# Substitutions in a nanobody against a DUF4160 protein

The target was a bacterial DUF4160 domain-containing protein.

Target sequence: MPTVLNVFGYRFFFYSNDHDPPHIHVEKGNATAKFLLRPIELVKSKGFGAKDLKEIRKFIELYQLTLERSWNEYFDNK

Starting nanobody, numbered sequentially along the chain: EVQLVESGGGLVRAGGSLRLSCAASLRTSNYGNLVMGWFRQDPGKEREFVAAINIGIDVSSYPDSVKGRFTISKDNARNAVYLQMNNLKPEDTAVYYCAVHLIPLLTGKNGDYWGQGTQVTVSS

Co-folded model of the target and the binder:
């Protein structure tokens, strides 16, 4: 379960056996969420409020190239 | 080790403008990704995201509360960013913190770095 980024209190990571399309998981404290990367879209959330989810989306936009590259590198190492 | 120096805060009347500055003591050639930005906080409340820019790809982001009024810009030569705040409102009153997130190219960890904060007060 590799961590891709720790940024401004959020941990961004993915699971080794996830489905296409590319996505990222986010956690802070006990809260969790899953976003698609192409396009950026919330899939599910637990514990985050609407303000938090908007902020997380803004951070995914800022780091999108890094997140996509990390996804491709992980799944291309087969 | 990153040191952040903020400046430009102060007292201004509603409708006025301020420009905040943040300089980071770091070398950009040693980092794979550099995001600089601003958060603000009232006492007893959580920090609120205000603006950020990814230096390497020149992408900026703002929450709806400041979009159209605040503009972040960069000075790559100084590893510095500026926050132009226009049409200020009393609800913009807060301590503004510069923040940096970086991913080192060679060694070290990605991580957040925070300034000490600069007070902005908007009087009605």
């Amino acid at each position: 379960m590799p961590t891709v980024l720790n940024v401004f209190g959020y941990r961004f990571f993915f699971y080794s056996n996830d489905h296409d399309p590319p996505h990222i998981h986010v956690e802070k404290g006990n809260a969790t969420a899953k976003f698609l990367l192409r396009p950026i879209e919330l899939v599910k959330s637990k514990g985050f409020g609407a303000k938090d989810l908007k902020e997380i989306r803004k951070f995914i936009e800022l780091y999108q190239l890094t997140l996509e590259r990390s996804w491709n590198e992980y799944f291309d190492n087969k | 080790e990153v040191q952040l120096v903020e400046s430009g805060g102060g007292l201004v009347r509603a409708g006025g403008s301020l420009r905040l500055s943040c300089a980071a003591s770091l070398r950009t050639s040693n980092y794979g990704n550099l995001v600089m930005g601003w958060f603000r906080q009232d006492p007893g409340k959580e920090r609120e995201f205000v603006a950020a820019i990814n230096i390497g790809i020149d992408v900026s982001s703002y929450p709806d509360s400041v979009k159209g009024r605040f503009t972040i810009s960069k000075d790559n030569a100084r590893n510095a960013v500026y926050l132009q705040m226009n049409n200020l409102k009393p609800e913009d009153t807060a301590v503004y913190y510069c923040a940096v997130h970086l991913i080192p190219l060679l060694t070290g960890k990605n991580g957040d770095y925070w300034g000490q904060g600069t007070q902005v007060t908007v009087s009605s």

All structures and binding outcomes described here came from a predictive model, and none was measured.

## Valine 59 to arginine and aspartate 112 to alanine

With these two substitutions, the nanobody underperformed its parent, the starting design, in silico. In the parent, CDR2 Val59 had only grazed the target's Glu61 and Leu62, while CDR3 Asp112 lay against the target's Phe8 and hydrogen-bonded to its backbone. Alanine has no side chain capable of that bond, but the model could not place the mutant reliably, so the cause remained uncertain.

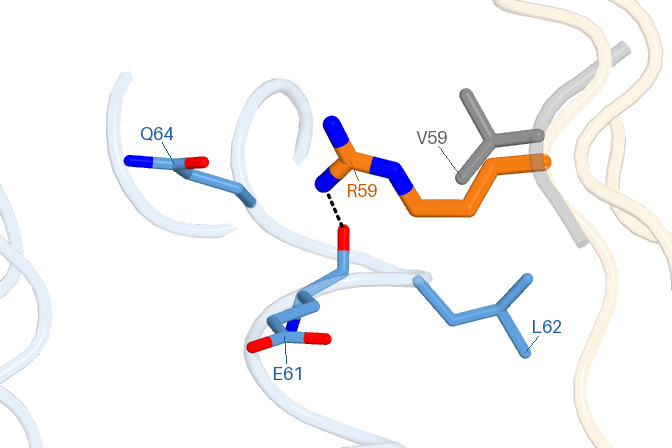
Valine 59 to arginine near target Glu61, Leu62 and Gln64, with the old side chain gray, the new one orange and target residues blue. The close-ups each come from a single predicted structure, whose polar contacts are dashed; some don't hold up in repeat predictions, and the text doesn't count them.

## Alanine 99 to leucine and aspartate 112 to methionine

This CDR3 pair was predicted to be harmless but brought no clear gain, and the parent was kept. Leu99 touched the target's Phe8 as alanine had, while Met112 gave up the backbone hydrogen bond and settled against the target's Val7. Nanobody Ile103 gained contact with target Tyr63, and nanobody Asn33 and Phe49 lost contacts. New nonpolar packing may have balanced the losses.

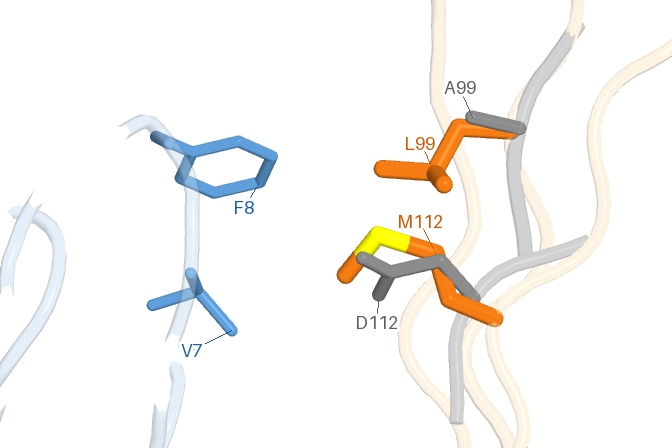
Aspartate 112 to methionine and alanine 99 to leucine beside target Val7 and Phe8, with the old binder laid onto the new pose.

## Asparagine 33 to tryptophan, serine 61 to tyrosine and histidine 101 to phenylalanine

By the model, this mutant was less likely to bind. In the parent, CDR1 Asn33 had touched the target's Tyr63, and CDR2 Ser61 its Leu62. CDR3 His101 had nestled against target Val7, Phe8 and Tyr63, hydrogen-bonding to Tyr63 and the Asn6 backbone. Phenylalanine lacks the ring nitrogens for such bonds, although without a dependable pose no single substitution could be blamed.

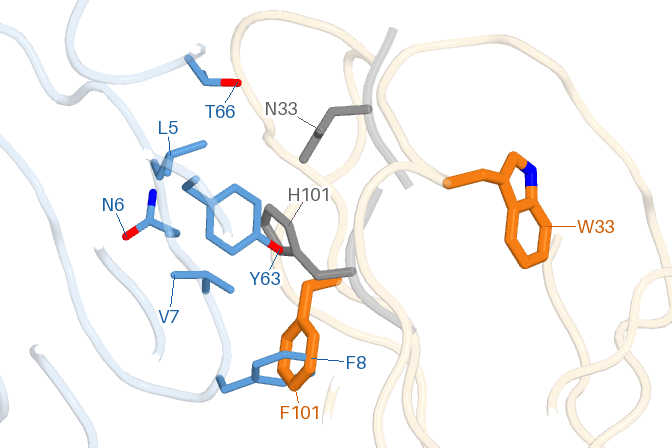
Histidine 101 to phenylalanine and asparagine 33 to tryptophan, laid onto the parent's pose near target Asn6, Val7, Phe8 and Tyr63.

## Glycine 32 to serine and leucine 34 to methionine

The mutant outperformed the parent in silico and took its place. Neither CDR1 position touched the target consistently, before or after, so the contacts did not explain the gain. An effect on loop shape was possible, since serine permits fewer backbone conformations than glycine.

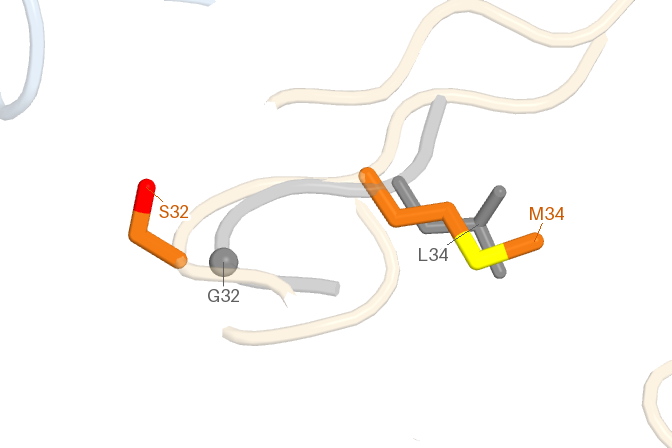
Glycine 32 to serine and leucine 34 to methionine, with no target residue close enough to be drawn.

## Isoleucine 57 to threonine, proline 104 to phenylalanine and leucine 106 to glycine

Together these were predicted to be helpful, and all three were carried forward. In CDR2, the smaller, more polar Thr57 only brushed the target's Leu65, where isoleucine had packed. CDR3 positions 104 and 106 made no lasting target contact in either form, and nanobody Asn33 lost its packing against target Tyr63. Nothing in these contacts accounted for the improvement.

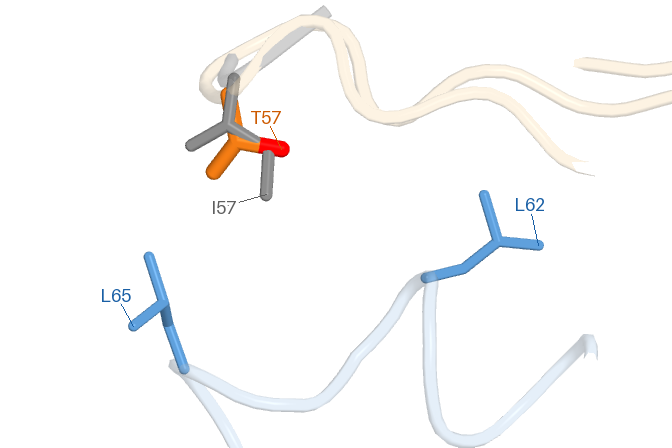
Isoleucine 57 to threonine beside target Leu62 and Leu65.

## Serine 61 to phenylalanine and aspartate 112 to serine

The model judged this mutant far less likely to bind. Ser112 preserved both the packing and the backbone hydrogen bond at the target's Phe8. Phe61 reached target Lys58 as well as Leu62, but nanobody Phe39 lost target Phe59, and nanobody Ala52 lost Leu62. The bulky ring may have wedged neighboring residues away from the target's helix.

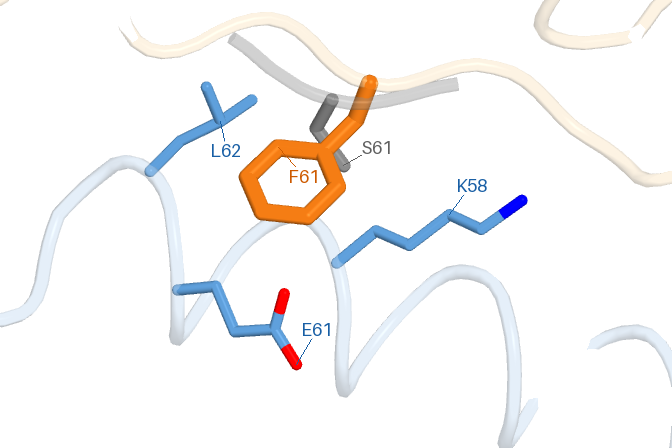
Serine 61 to phenylalanine beside target Lys58, Glu61 and Leu62.

## Serine 61 to asparagine, alanine 99 to leucine and aspartate 112 to methionine

This combination was predicted to be harmful. Asn61 added hydrogen bonds to the target's Glu61 and Lys58 backbone, and nanobody Asp64 formed a salt bridge with Lys58. Leu99 and Met112 both touched target Phe8, though the backbone bond from position 112 was gone. Framework Phe39 and Phe49 lost target Phe59 and Glu55, respectively. Because the CDR3 pair had been tolerated in an earlier parent, suspicion fell on Asn61, whose polar bonds may not have repaid the lost packing.

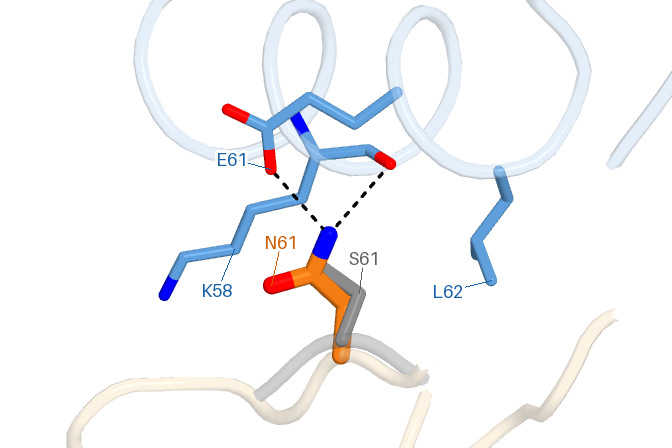
Serine 61 to asparagine beside target Lys58, Glu61 and Leu62.

## Serine 60 to valine, histidine 101 to isoleucine and aspartate 112 to methionine

In silico, the mutant underperformed by a wide margin. CDR2 position 60 remained at the fringe of target Leu62, and Met112 again traded a hydrogen bond for packing. Ile101 kept contact with the target's Tyr63 but lost Asn6, Val7 and Phe8, while framework Phe39 and Phe49 both left target Phe59. Isoleucine apparently could not link the target's strand and helix as histidine had.

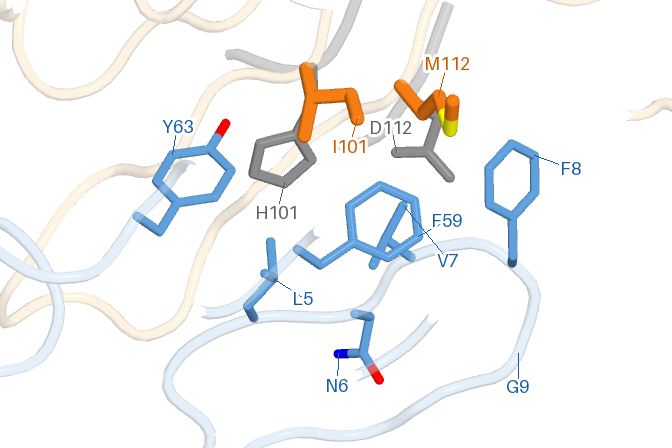
Histidine 101 to isoleucine and aspartate 112 to methionine near target Asn6, Val7, Phe8 and Tyr63.

## Asparagine 33 to histidine, alanine 52 to isoleucine and histidine 101 to tyrosine

These substitutions were predicted to be severely harmful. In this parent, Asn33 had hydrogen-bonded to the target's Thr66, Ala52 had rested on its Leu62, and His101 had held its usual contacts. All three replacements were larger, so crowding was plausible, but the mutant's placement was too uncertain to show it.

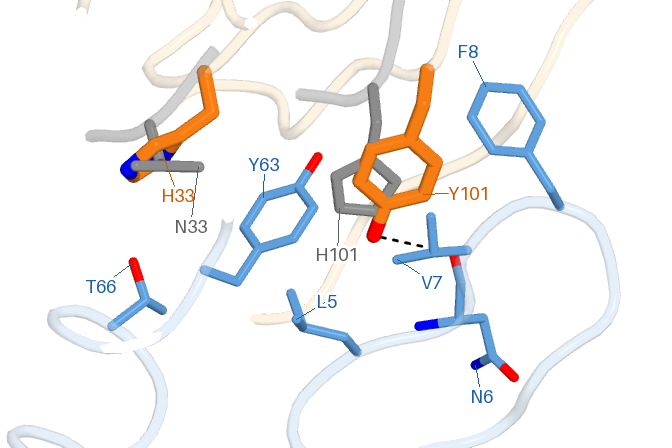
Histidine 101 to tyrosine and asparagine 33 to histidine near target Asn6, Phe8, Tyr63 and Thr66.

## Serine 61 to valine and glycine 111 to lysine

This mutant was more likely to bind, by the model, and became the parent. Val61 kept serine's contact with target Leu62 and added one with Lys58, whereas CDR3 position 111 had no stable target contact before or after. A compact nonpolar side chain plausibly suited the leucine and the hydrocarbon stem of the lysine, although an indirect contribution from nanobody Lys111 could not be excluded.

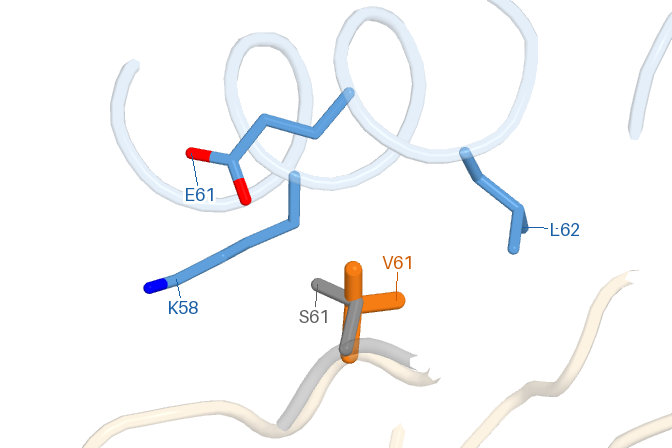
Serine 61 to valine beside target Lys58, Glu61 and Leu62.

## Asparagine 110 to histidine and aspartate 112 to leucine

The pair greatly underperformed the new parent in silico. CDR3 Asn110 had hydrogen-bonded to the backbone of target Val4 and Asn6, and histidine kept only the Asn6 bond. Leu112 lost contact with target Phe8, as did nanobody Ala99, and His101 let go of target Asn6 and Val7. CDR3 seemed to have loosened along the target's strand.

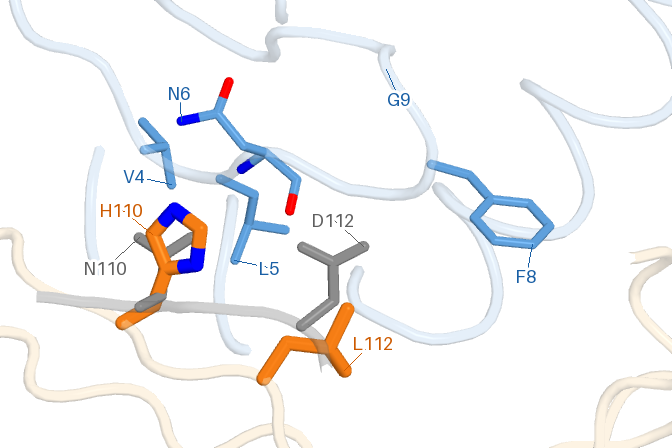
Asparagine 110 to histidine and aspartate 112 to leucine near target Val4, Leu5, Asn6 and Phe8.

## Valine 35 to isoleucine, isoleucine 53 to leucine and isoleucine 103 to proline

The model rated this mutant much less likely to bind, and its pose shifted. CDR1 Val35 had touched target Phe8, Leu62 and Tyr63, but isoleucine lost Phe8. CDR2 position 53 stayed peripheral. Pro103 abandoned the target's Leu5 for Tyr63 and Thr66, and nanobody His101 lost its bond to target Asn6. Either the extra bulk at 35 or proline's backbone constraint could have displaced the nanobody.

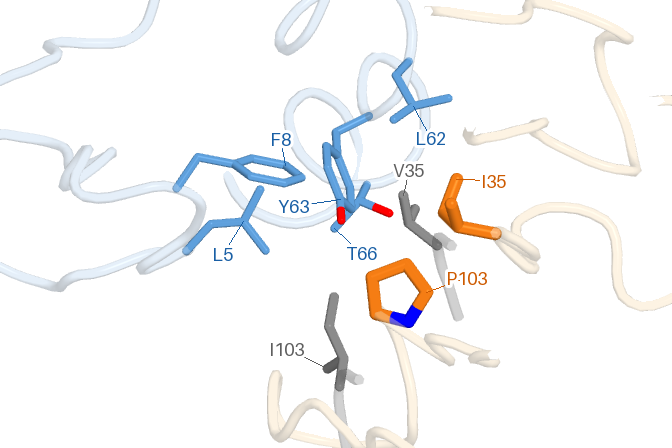
Valine 35 to isoleucine and isoleucine 103 to proline near target Leu5, Phe8, Leu62, Tyr63 and Thr66.

## Valine 35 to tryptophan and valine 61 to glycine

A large harmful effect was predicted. Trp35, despite its size, also lost the target's Phe8, while Gly61 had no side chain to cover target Lys58 and Leu62. Nanobody Asn54 lost its hydrogen bond to the Leu62 backbone, and nanobody Asp64 its salt bridge to target Lys54. One site was probably overfilled and the other left empty.

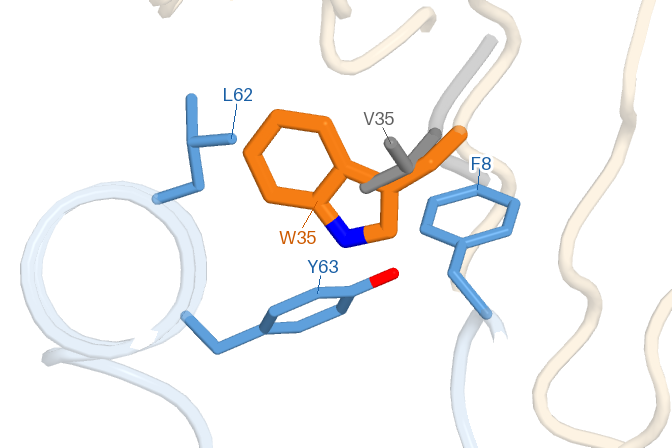
Valine 35 to tryptophan beside target Phe8, Leu62 and Tyr63.

## Alanine 52 to phenylalanine, threonine 57 to isoleucine and histidine 101 to phenylalanine

This mutant underperformed in silico. In CDR2, Phe52 and Ile57 made fuller contact with target Leu62 and Leu65, respectively. Phe101, however, made neither of histidine's hydrogen bonds and only skimmed target Val7 and Tyr63, while nanobody Asn110 lost target Val4 and Leu5. Added packing on the helix apparently did not make up for losses on the strand.

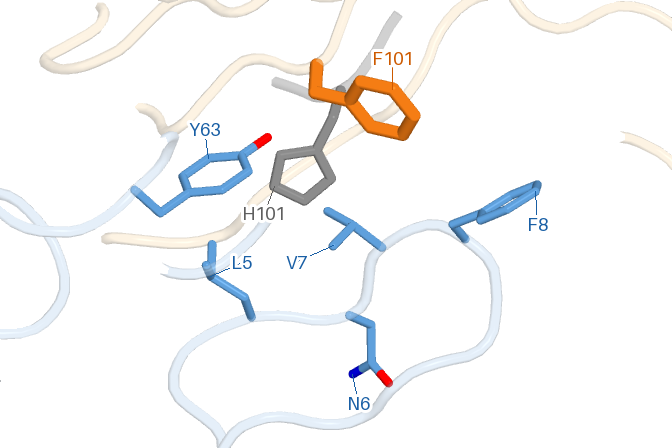
Histidine 101 to phenylalanine near target Asn6, Val7, Phe8 and Tyr63.

## Asparagine 54 to aspartate and aspartate 112 to asparagine

By the model, this mutant was about as likely to bind as the parent, which was retained. CDR2 Asp54 lost asparagine's hydrogen bond to the target's Leu62 backbone, presumably because a carboxylate cannot donate one. Asn112 kept its packing on target Phe8 and added bonds to the backbone of Asn6 and Phe8. The two effects may have cancelled.

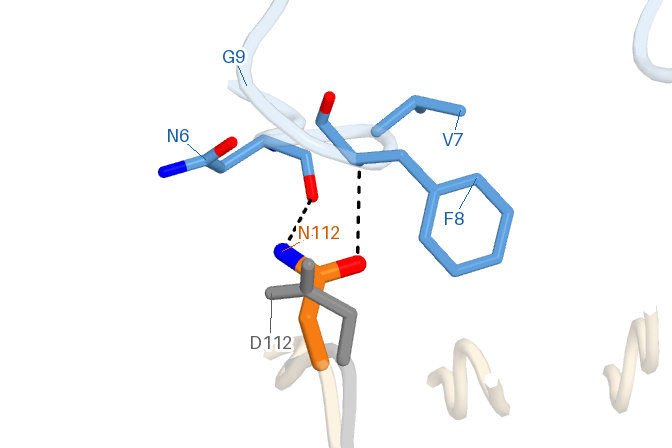
Aspartate 112 to asparagine beside target Asn6, Val7, Phe8 and Gly9.

## Asparagine 54 to glutamine, valine 61 to lysine and alanine 99 to isoleucine

These three were predicted to be strongly harmful. The longer Gln54 missed the backbone bond to target Leu62. Lys61 gained a salt bridge with target Glu61 but also lay against the positively charged target Lys58. Ile99 still touched target Phe8, yet framework Trp114 no longer did, perhaps crowded out by the branched side chain.

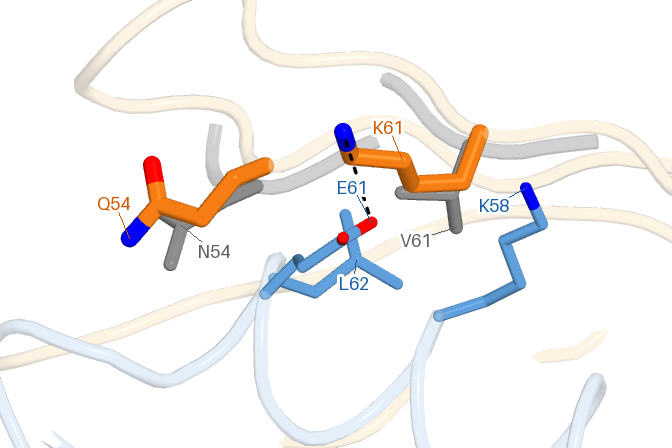
Valine 61 to lysine and asparagine 54 to glutamine near target Lys58, Glu61 and Leu62.

## Asparagine 54 to aspartate and valine 61 to aspartate

The mutant fell far short of the parent in silico. Asp54 again lost the bond to target Leu62, and Asp61, while still touching Lys58 and Leu62, brought its negative charge close to target Glu61. Since Asp54 had been tolerated alongside Asn112, repulsion at position 61 was the likelier cause, though that earlier pairing may have masked a cost.

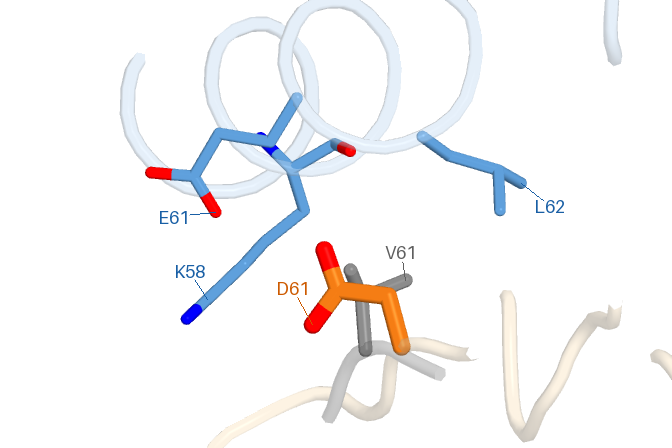
Valine 61 to aspartate beside target Lys58, Glu61 and Leu62.

## Valine 35 to isoleucine and isoleucine 103 to phenylalanine

Binding was much less likely for this mutant, by the model. Phe103 kept the target's Leu5 and also reached Thr66, while Ile35 once more lost target Phe8. That recurring loss suggested a close fit around valine, although position 35 was never changed alone.

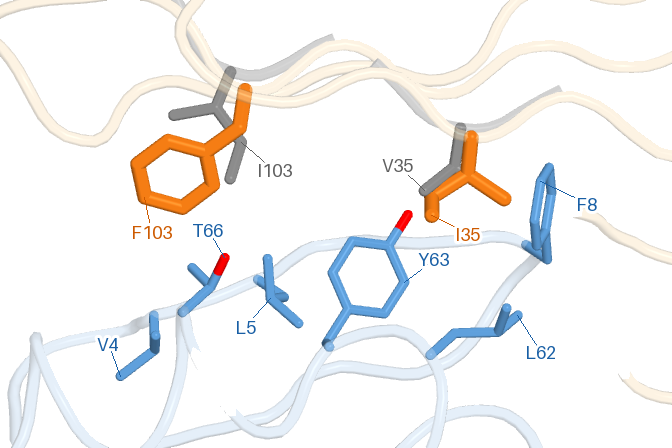
Valine 35 to isoleucine and isoleucine 103 to phenylalanine near target Leu5, Phe8, Leu62, Tyr63 and Thr66.

## Valine 59 to alanine and histidine 101 to lysine

This pair was predicted to be very harmful, and no reliable pose emerged. In the parent, Val59 had packed against target Leu62, and His101 had joined target Asn6, Val7 and Phe8 to Tyr63. Alanine offered less nonpolar surface, and a flexible, charged lysine was probably a poor substitute for a ring among those largely nonpolar residues.

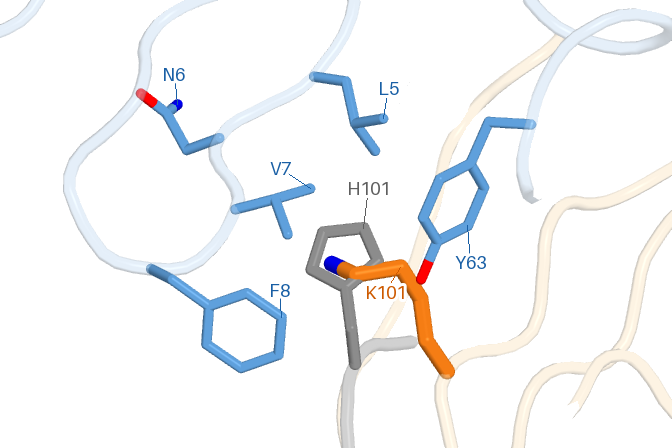
Histidine 101 to lysine near target Asn6, Val7, Phe8 and Tyr63.

## The best design and what the target favored

The best design was the mutant that introduced Val61 and Lys111, and it also carried Ser32, Met34, Thr57, Phe104 and Gly106. It far outperformed the starting nanobody in silico, with a confidently modelled interface.

Final sequence: EVQLVESGGGLVRAGGSLRLSCAASLRTSNYSNMVMGWFRQDPGKEREFVAAINIGTDVSVYPDSVKGRFTISKDNARNAVYLQMNNLKPEDTAVYYCAVHLIFLGTGKNKDYWGQGTQVTVSS

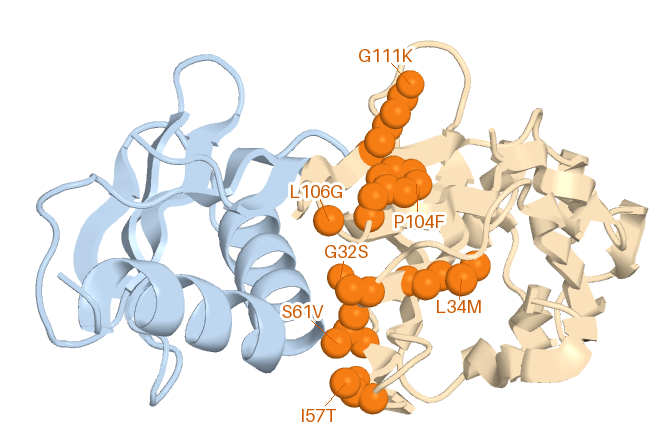
The final complex, with the target pale blue, the binder pale orange and side chains that differ from the start shown as orange spheres.

The predictions favored a binder that held the target's strand at residues 4 to 7, the adjoining Phe8, and the helix bearing Leu62 and Tyr63. Nanobody Val35, Phe39, Ala99, His101, Asp112 and Trp114 surrounded Phe8. Histidine at 101 combined ring packing with hydrogen bonds, and every mutant replacing it fared worse, though always with other substitutions present. Along the strand, the model favored asparagine at 110 for backbone bonds and isoleucine at 103 against target Leu5. Position 112 was more forgiving, accepting asparagine or methionine in some combinations.

On the helix, the predictions favored compact nonpolar side chains, with valines at nanobody positions 35, 59 and 61 around target Leu62 and Asn54 bonding to its backbone. Framework Phe49 covered target Glu55 and Phe59, while framework Glu48 and Asp64 paired with target Lys51 and Lys54.

The predictions argued against enlarging position 35, placing an aromatic ring, a charge or glycine at 61, and trading the hydrogen bonds to the strand for extra bulk. Added contacts often accompanied worse outcomes when existing ones were lost, and every improving mutant included substitutions with no lasting target contact, so the loop residues behind the interface appeared to matter as well.